# Side-chain swaps in a minibinder against the RimM PRC barrel domain

A site that mixes exposed hydrophobic groups, opposite charges and glycine-rich loop backbone poses a chemical problem: a binder has to cover the nonpolar surface without leaving buried polar groups unpaired. The site studied here, spread over strands and loops of the PRC barrel domain of ribosome maturation factor RimM from Rhizobium meliloti, was of this kind.

Target sequence: EDEFFYADLEGLEAVDRTGKSYGSVTGVFDFGAGDLLELKGPGLRPVLIPFTEWSVLEIDLEAGKLVIDPTAAG

Starting minibinder, 94 residues: SEEIEELVEEILDLASEEELVELGRKVRREGDPLSIYLAINVLIRARREIRRRAEEGGRMSRRERVEQLKRTVEEYGVTADQLRIIIELLREMQ

The predicted pose of the binder on its target:
């Protein structure tokens, strides 16, 4: 479960609904209560967000994008 | 910072990786703040990297482990206040 979509998710650009970038997915991390996505980018502080339907709103592999709700991160 | 270093060193002494995982599950289940849950995850990520390096043939000294925790915590922006809350929660678990 924590290994689900590693290859497919790595490299996707994480953006919110306004199009603001939060960097790219650099990994999936399992704490034991659900998966977390790690986001990193140049000049951006790394962020963990829960990999849930509330924080990950859309996955678009063709466009290389992941739409997130950053309020679930902090 | 020296404050963050002292706090992560205390966490290293108070809790194993498994106890941090247990705390994270408890915090998530009980509805504690998301920021505390995420800070616990940052600590676990750092501890797993320490374990991975040890398994690849390198032993890390205590000083190196403290530095790894400190660096990761600072990189992710975990605050001293969050670390103090985590320490209190760990002590309550004991």
């Amino acid at each position: 479960e924590d290994e689900f979509f590693y290859a497919d998710l790595e490299g996707l650009e994480a953006v919110d609904r306004t199009g603001k970038s939060y960097g790219s997915v650099t990994g999936v991390f399992d704490f034991g209560a659900g998966d977390l996505l790690e986001l990193k980018g140049p000049g951006l502080r790394p962020v963990l967000i829960p990999f849930t339907e509330w924080s990950v709103l859309e996955i678009d592999l063709e466009a290389g994008k992941l739409v997130i709700d950053p309020t679930a991160a902090g | 910072s020296e404050e963050i270093e002292e706090l992560v060193e205390e966490i290293l002494d108070l809790a194993s990786e498994e106890e941090l995982v247990e705390l994270g599950r408890k915090v998530r289940r009980e509805g504690d703040p998301l920021s505390i849950y995420l800070a616990i995850n940052v600590l676990i990520r750092a501890r797993r990297e320490i374990r991975r390096r040890a398994e690849e043939g390198g032993r890390m000294s205590r000083r190196e482990r403290v530095e790894q925790l400190k660096r990761t915590v600072e990189e992710y922006g975990v605050t001293a206040d969050q670390l103090r809350i985590i320490i209190e929660l760990l002590r309550e678990m004991q």

All structures were predicted and all binding outcomes were inferred from them; nothing was measured.

In the starting model, binder helix 3 supplied much of the interface. Its Tyr37, Asn41 and Ile44 gathered around target Phe31, with Asn41 also meeting target Leu36. Binder Leu38 lay against target Leu48, binder Arg45 paired with target Glu38, and binder Arg48 reached the backbone of target Asp30. From helix 2, binder Val21 and Arg25 contacted the target loop from Phe31 to Ala33. From helix 4, binder Glu75 and Tyr76 rested on target Pro46.

Each mutant carried one binder swap and was compared with the current lead, the best design up to that point, from which it was made.

## p.Tyr76Arg

Under p.Tyr76Arg, predicted affinity moved sharply downward. The helix 4 tyrosine had hydrogen-bonded to target Glu38 while covering target Pro46 and Leu48. Arginine could in principle pair with the glutamate, but the mutant could not be placed reliably on the target, so loss of the ring's packing was only a likely explanation.

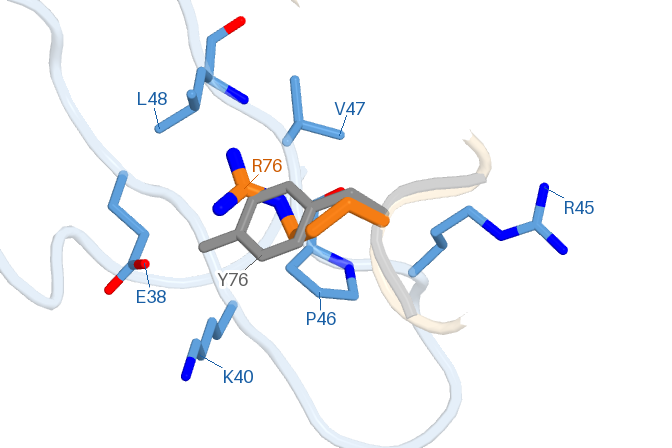
The p.Tyr76Arg mutant laid onto the earlier design's pose, with the old side chain gray, the new one orange, and target residues including Glu38, Pro46 and Leu48 blue. Dashes in these pictures mark polar contacts in a single prediction; the text goes by what most predictions agree on, which may be fewer bonds.

## p.Leu38Phe

For the binder carrying p.Leu38Phe, modelled association was disfavored relative to the current lead. The helix 3 leucine had made a hydrophobic contact with target Leu48. A bulkier, rigid ring may have fitted poorly against that strand, although the mutant's binding geometry was too uncertain to show this.

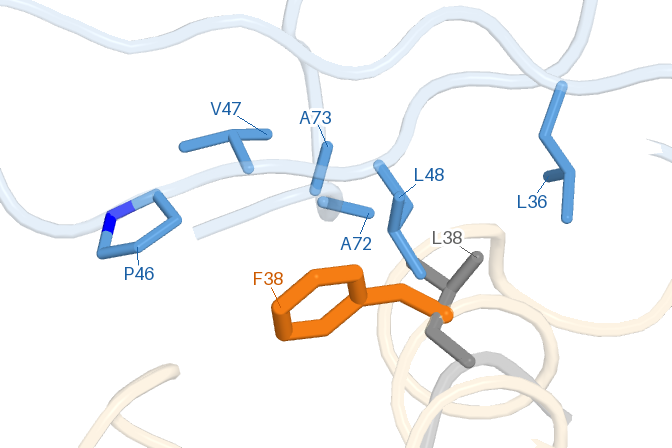
The p.Leu38Phe swap with target Leu36, Pro46, Val47 and Leu48.

## p.Arg45Gln

Predicted binding after p.Arg45Gln was worse than that of the current lead. On helix 3, the arginine had leaned on target Phe29 and formed a salt bridge with target Glu38, despite the like charge of target Lys40 nearby. Neutral glutamine cannot form that bridge, a plausible cost, but no dependable model of its contacts emerged.

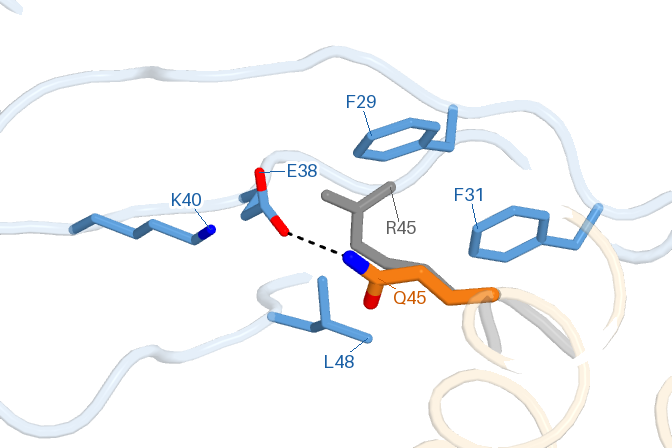
The p.Arg45Gln swap with target Phe29, Phe31, Glu38 and Lys40.

## p.Tyr76Lys

The affinity prediction for p.Tyr76Lys was a steep decline from the current lead. As with arginine at this position, the mutant's placement was unreliable. A flexible cation was apparently no substitute for a ring that had covered target Pro46 and Leu48 while presenting a hydroxyl to target Glu38. The starting design remained the current lead.

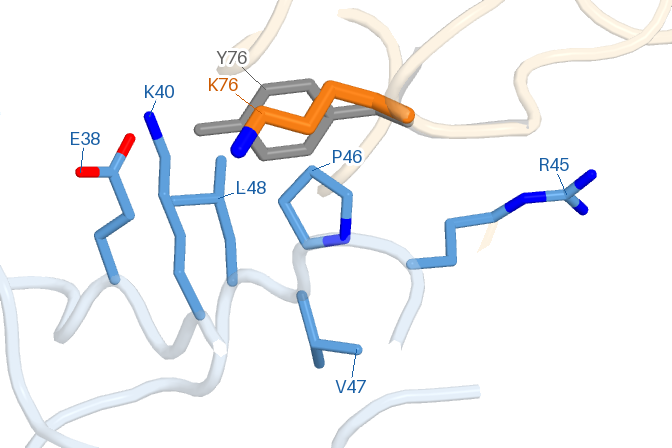
The p.Tyr76Lys mutant laid onto the earlier design's pose, with target Glu38, Pro46 and Leu48.

## p.Arg48Tyr

Under p.Arg48Tyr, computed affinity moved upward. This helix 3 position gave up its hydrogen bond to the backbone of target Asp30 and instead set a ring against target Phe31. An exposed hydrogen bond competes with water, so covering aromatic surface may have been worth more.

Elsewhere, binder Val21 gained contact with target Gly32 and binder Tyr76 with target Val47, while binder Asn41 lost touch with target Phe31. The mutant became the current lead.

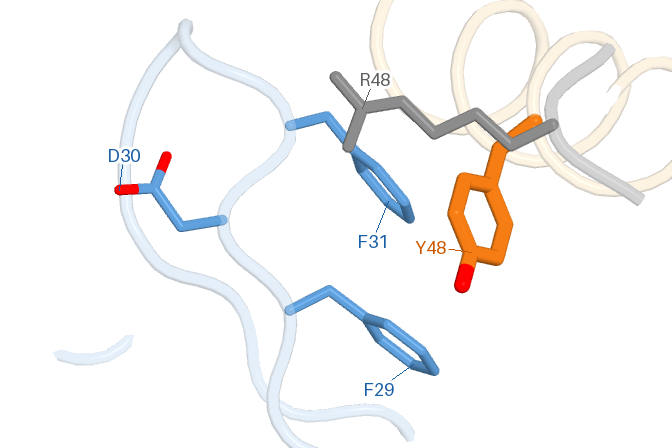
The p.Arg48Tyr swap with target Phe29, Asp30 and Phe31.

## p.Gly24Ala

With p.Gly24Ala, predicted association was favored over the current lead. Glycine and alanine alike only grazed target Ala33 from helix 2, and packing was lost between binder Arg25 and target Gly32 and between binder Tyr37 and target Ala33. The contacts thus did not explain the gain, though alanine's higher helix propensity may have steadied the binder. The swap was carried forward.

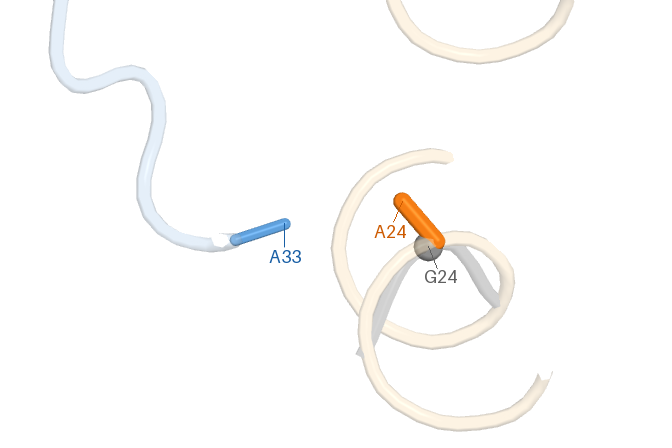
The p.Gly24Ala swap with target Ala33.

## p.Tyr76Met

Modelled binding after p.Tyr76Met was worse than that of the current lead. Methionine preserved the tyrosine's nonpolar contacts with target Pro46, Val47 and Leu48, but not its hydrogen bond to target Glu38. This suggested that the hydroxyl, perhaps together with the rigidity of the ring, added something beyond hydrophobic coverage.

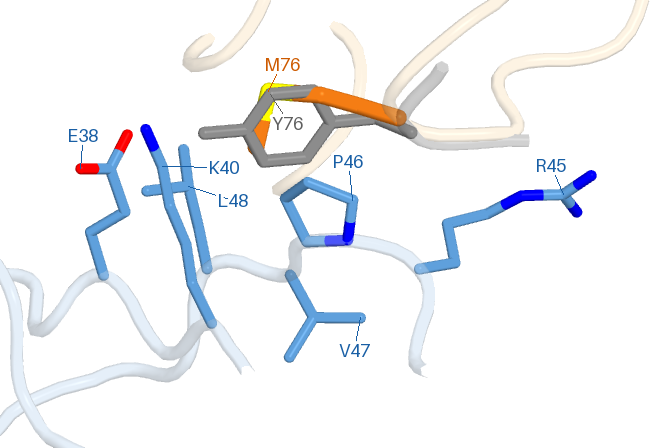
The p.Tyr76Met swap with target Glu38, Pro46, Val47 and Leu48.

## p.Arg45Lys

The affinity prediction for p.Arg45Lys showed no real departure from the current lead. Lysine kept the salt bridge to target Glu38 and, like arginine, lay along target Phe29 and Phe31. The close approach to target Lys40 disappeared without evident benefit. Either long, positively charged side chain seemed adequate, and arginine was retained.

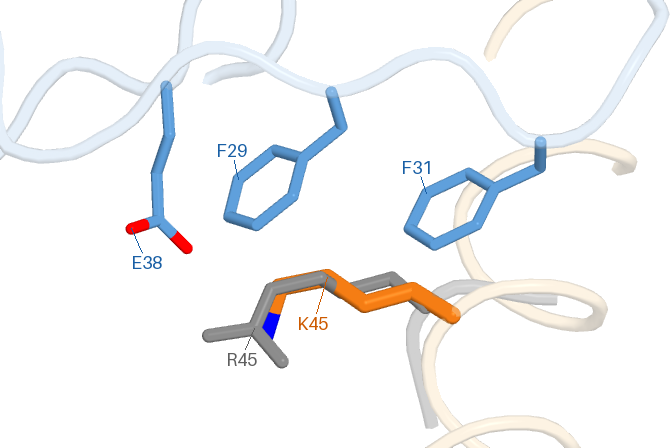
The p.Arg45Lys swap with target Phe29, Phe31 and Glu38.

## p.Ile44Leu

Under p.Ile44Leu, predicted affinity rose. Both isomers touched target Phe31 from helix 3, so no new partner accounted for the difference. Leucine branches farther from the backbone, which generally suits a helix and may also have matched the ring more closely. The swap joined p.Arg48Tyr and p.Gly24Ala in the current lead.

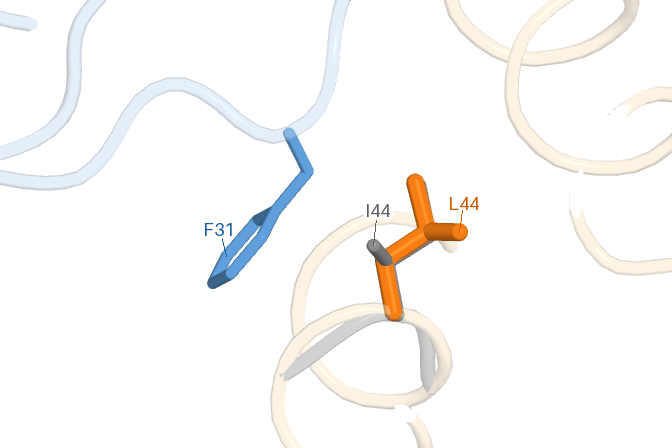
The p.Ile44Leu swap with target Phe31.

## p.Tyr37Trp

For the binder carrying p.Tyr37Trp, computed association was disfavored relative to the current lead. Tryptophan maintained the hydrogen bond from this helix 3 position to the backbone of target Ala33 and added contacts with target Leu36 and Pro50. Those contacts gave no reason for the decline; the larger indole may have been accommodated only with strain.

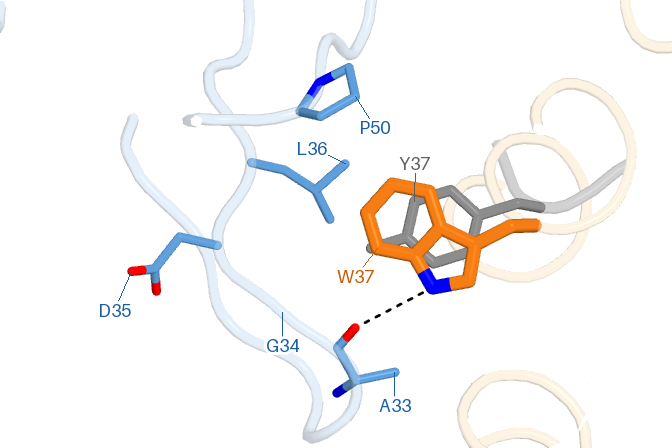
The p.Tyr37Trp swap with target Ala33, Leu36 and Pro50.

## p.Glu74Thr

Predicted binding after p.Glu74Thr was on par with that of the current lead. Both side chains on helix 4 made only glancing contact with target Arg45. The glutamate had formed no salt bridge there, which probably explained why removing its charge mattered little. The swap was not kept.

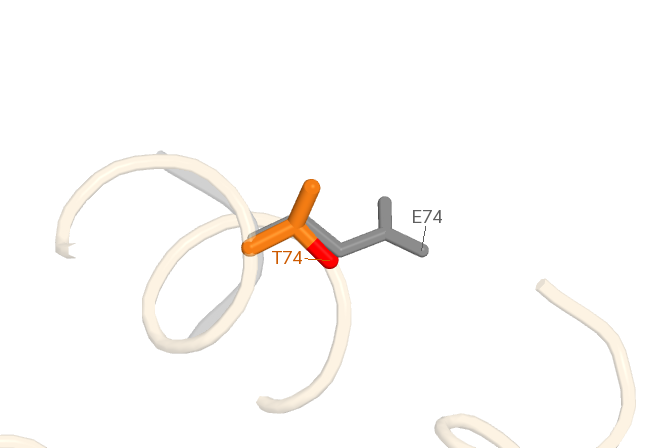
The p.Glu74Thr swap, with no target residue near enough to be drawn.

## p.Val21Asn

For p.Val21Asn, the computed result was a decline in affinity from the current lead. Asparagine on helix 2 kept the valine's contact with target Gly32 and added a hydrogen bond to the backbone of target Phe31, while binder Arg25 regained packing against target Gly32. The new bond may not have repaid the cost of stripping water from the amide.

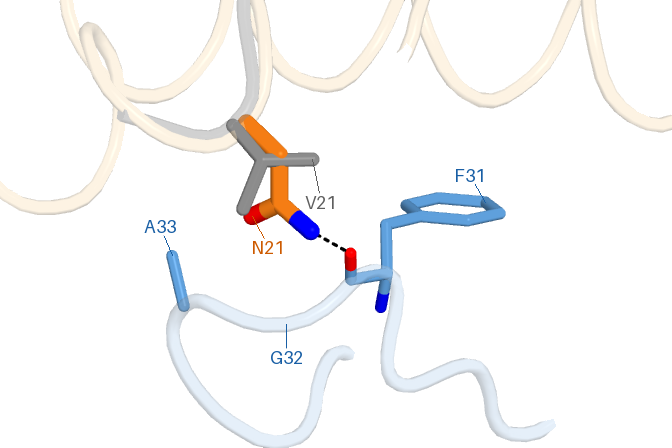
The p.Val21Asn swap with target Phe31, Gly32 and Ala33.

## p.Asn41Tyr

Under p.Asn41Tyr, modelled affinity fell sharply. The helix 3 asparagine had rested against target Leu36. Tyrosine kept that contact, extended onto target Phe31 and Ala33, and hydrogen-bonded to the backbone of target Phe31, Ala33 and Gly34; binder Tyr37 also reached target Leu36. The richer contacts did not account for the result. One possibility was that the large ring forced the loop or helix into a less favorable arrangement.

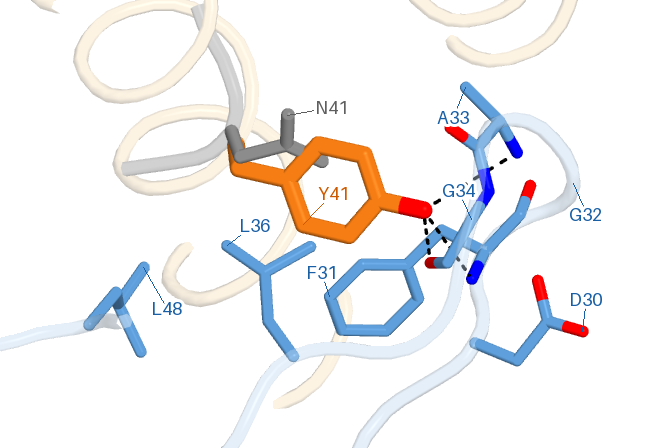
The p.Asn41Tyr swap with target Phe31, Ala33, Gly34 and Leu36.

## p.Tyr48Trp

With p.Tyr48Trp, predicted association was level with that of the current lead. Tyrosine by this stage contacted both target Phe29 and Phe31, and tryptophan did the same. An aromatic face appeared sufficient at this helix 3 position, with no advantage from enlarging it, and tyrosine stayed.

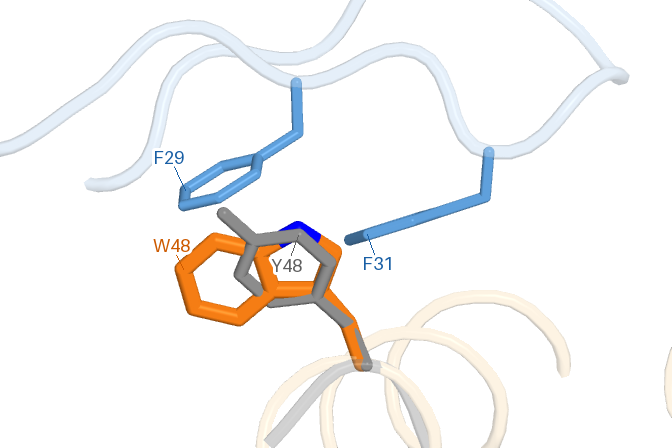
The p.Tyr48Trp swap with target Phe29 and Phe31.

## p.Tyr76Val

Computed binding after p.Tyr76Val was far worse than that of the current lead. Valine still reached target Pro46 but lost target Val47 and Leu48, along with the hydrogen bond to target Glu38. Binder Leu38 shifted from target Leu48 to Pro50, and the backbone of binder Glu74 gained a hydrogen bond to target Arg45. Valine's short reach probably explained why it fared worse than methionine had.

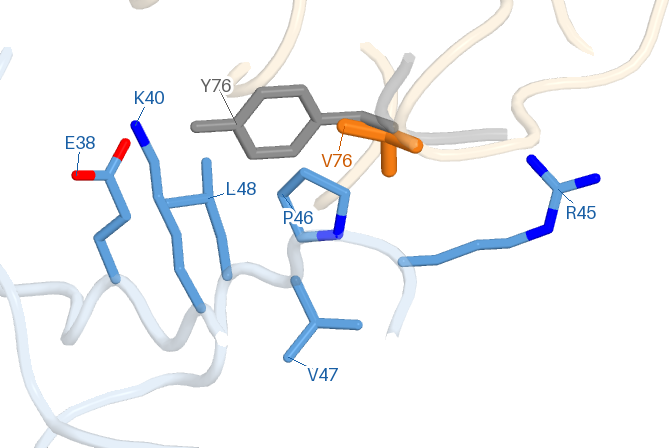
The p.Tyr76Val swap with target Glu38, Pro46, Val47 and Leu48.

## p.Leu44Ala

The affinity prediction for p.Leu44Ala was a large drop from the current lead. Alanine still touched target Phe31, and binder Leu38 gained contact with target Pro50. A methyl group covers much less of a ring than leucine or isoleucine does, however, so the swap probably left the interface underpacked.

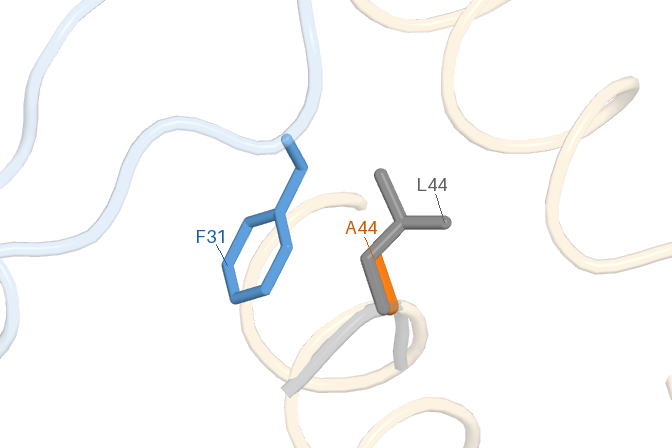
The p.Leu44Ala swap with target Phe31.

## p.Asn41Leu

Under p.Asn41Leu, predicted affinity moved steeply downward. Leucine met target Leu36 as asparagine had, but binder Leu38 exchanged target Leu48 for Pro50. Taken with the tyrosine mutant, this suggested that binder position 41 suited a compact polar residue, and that bulkier, more hydrophobic ones disturbed the surrounding fit.

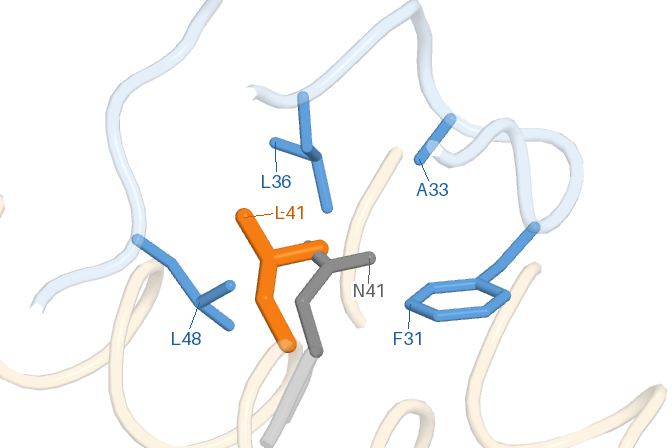
The p.Asn41Leu swap with target Phe31, Ala33, Leu36 and Leu48.

## p.Arg45Asn

For the binder carrying p.Arg45Asn, modelled association was less favorable than for the current lead. Asparagine retained contact with target Phe31 but lost target Phe29 and the salt bridge to target Glu38. Binder Tyr48 also parted from target Phe29. Alongside the glutamine and lysine mutants, this pointed to a need for positive charge on a long side chain.

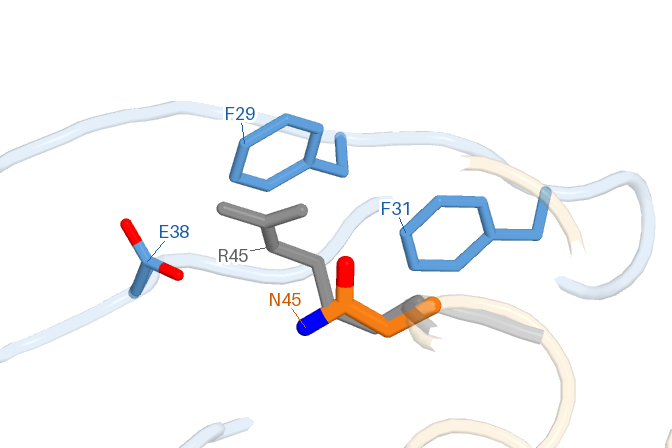
The p.Arg45Asn swap with target Phe29, Phe31 and Glu38.

## p.Leu38Phe with binder Ala24, Leu44 and Tyr48

Predicted binding after p.Leu38Phe in this background was far worse than that of the current lead. This time the mutant could be placed, and phenylalanine contacted target Leu48 just as leucine had. The contacts left the loss unexplained, but declines in both backgrounds suggested that the space suited a branched aliphatic group better than a flat ring.

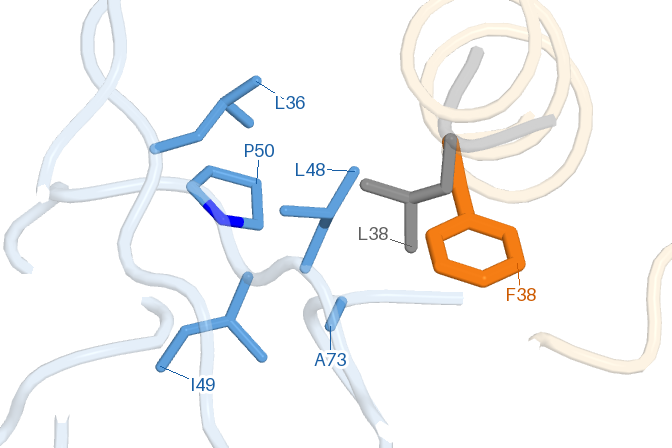
The p.Leu38Phe swap with target Leu36, Leu48, Ile49 and Pro50.

## The design combining p.Gly24Ala, p.Ile44Leu and p.Arg48Tyr

The best design in the series carried these three swaps. Its predicted binding was far better than that of the starting design, and its interface was modelled with confidence.

Final sequence: SEEIEELVEEILDLASEEELVELARKVRREGDPLSIYLAINVLLRARYEIRRRAEEGGRMSRRERVEQLKRTVEEYGVTADQLRIIIELLREMQ

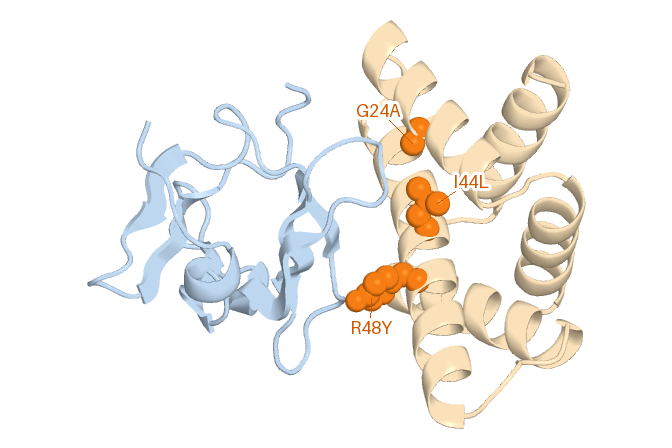
The whole final complex, with the target pale blue, the binder pale orange, and the side chains changed by p.Gly24Ala, p.Ile44Leu and p.Arg48Tyr as orange spheres.

## What the predictions favored at this target

The predictions favored substantial nonpolar coverage of target Phe29 and Phe31. At binder position 44, leucine was preferred to isoleucine and strongly preferred to alanine, while at position 48 tyrosine and tryptophan served about equally. Target Glu38 was best met by a long cation, arginine or lysine, at binder position 45, together with the hydroxyl of binder Tyr76. That tyrosine also covered target Pro46, Val47 and Leu48, and it outranked every replacement tried.

Binder Leu38, Asn41 and Tyr37 were favored over bulkier alternatives against target Leu48, Leu36 and the Ala33 backbone, respectively. On binder helix 2, the models preferred valine to asparagine at position 21 and alanine to glycine at position 24. Binder Arg25, Arg28, Leu34 and Glu75 also contacted the target in the final model, but their importance was not tested.

The changes to avoid, according to the predictions, were charged or aliphatic replacements for binder Tyr76, neutral amides at position 45, a small side chain at position 44, and added bulk at positions 37, 38 and 41. Several mutants gained contacts yet lost predicted affinity, so the size and polarity of a side chain appeared to be a better guide than how much of the target it touched.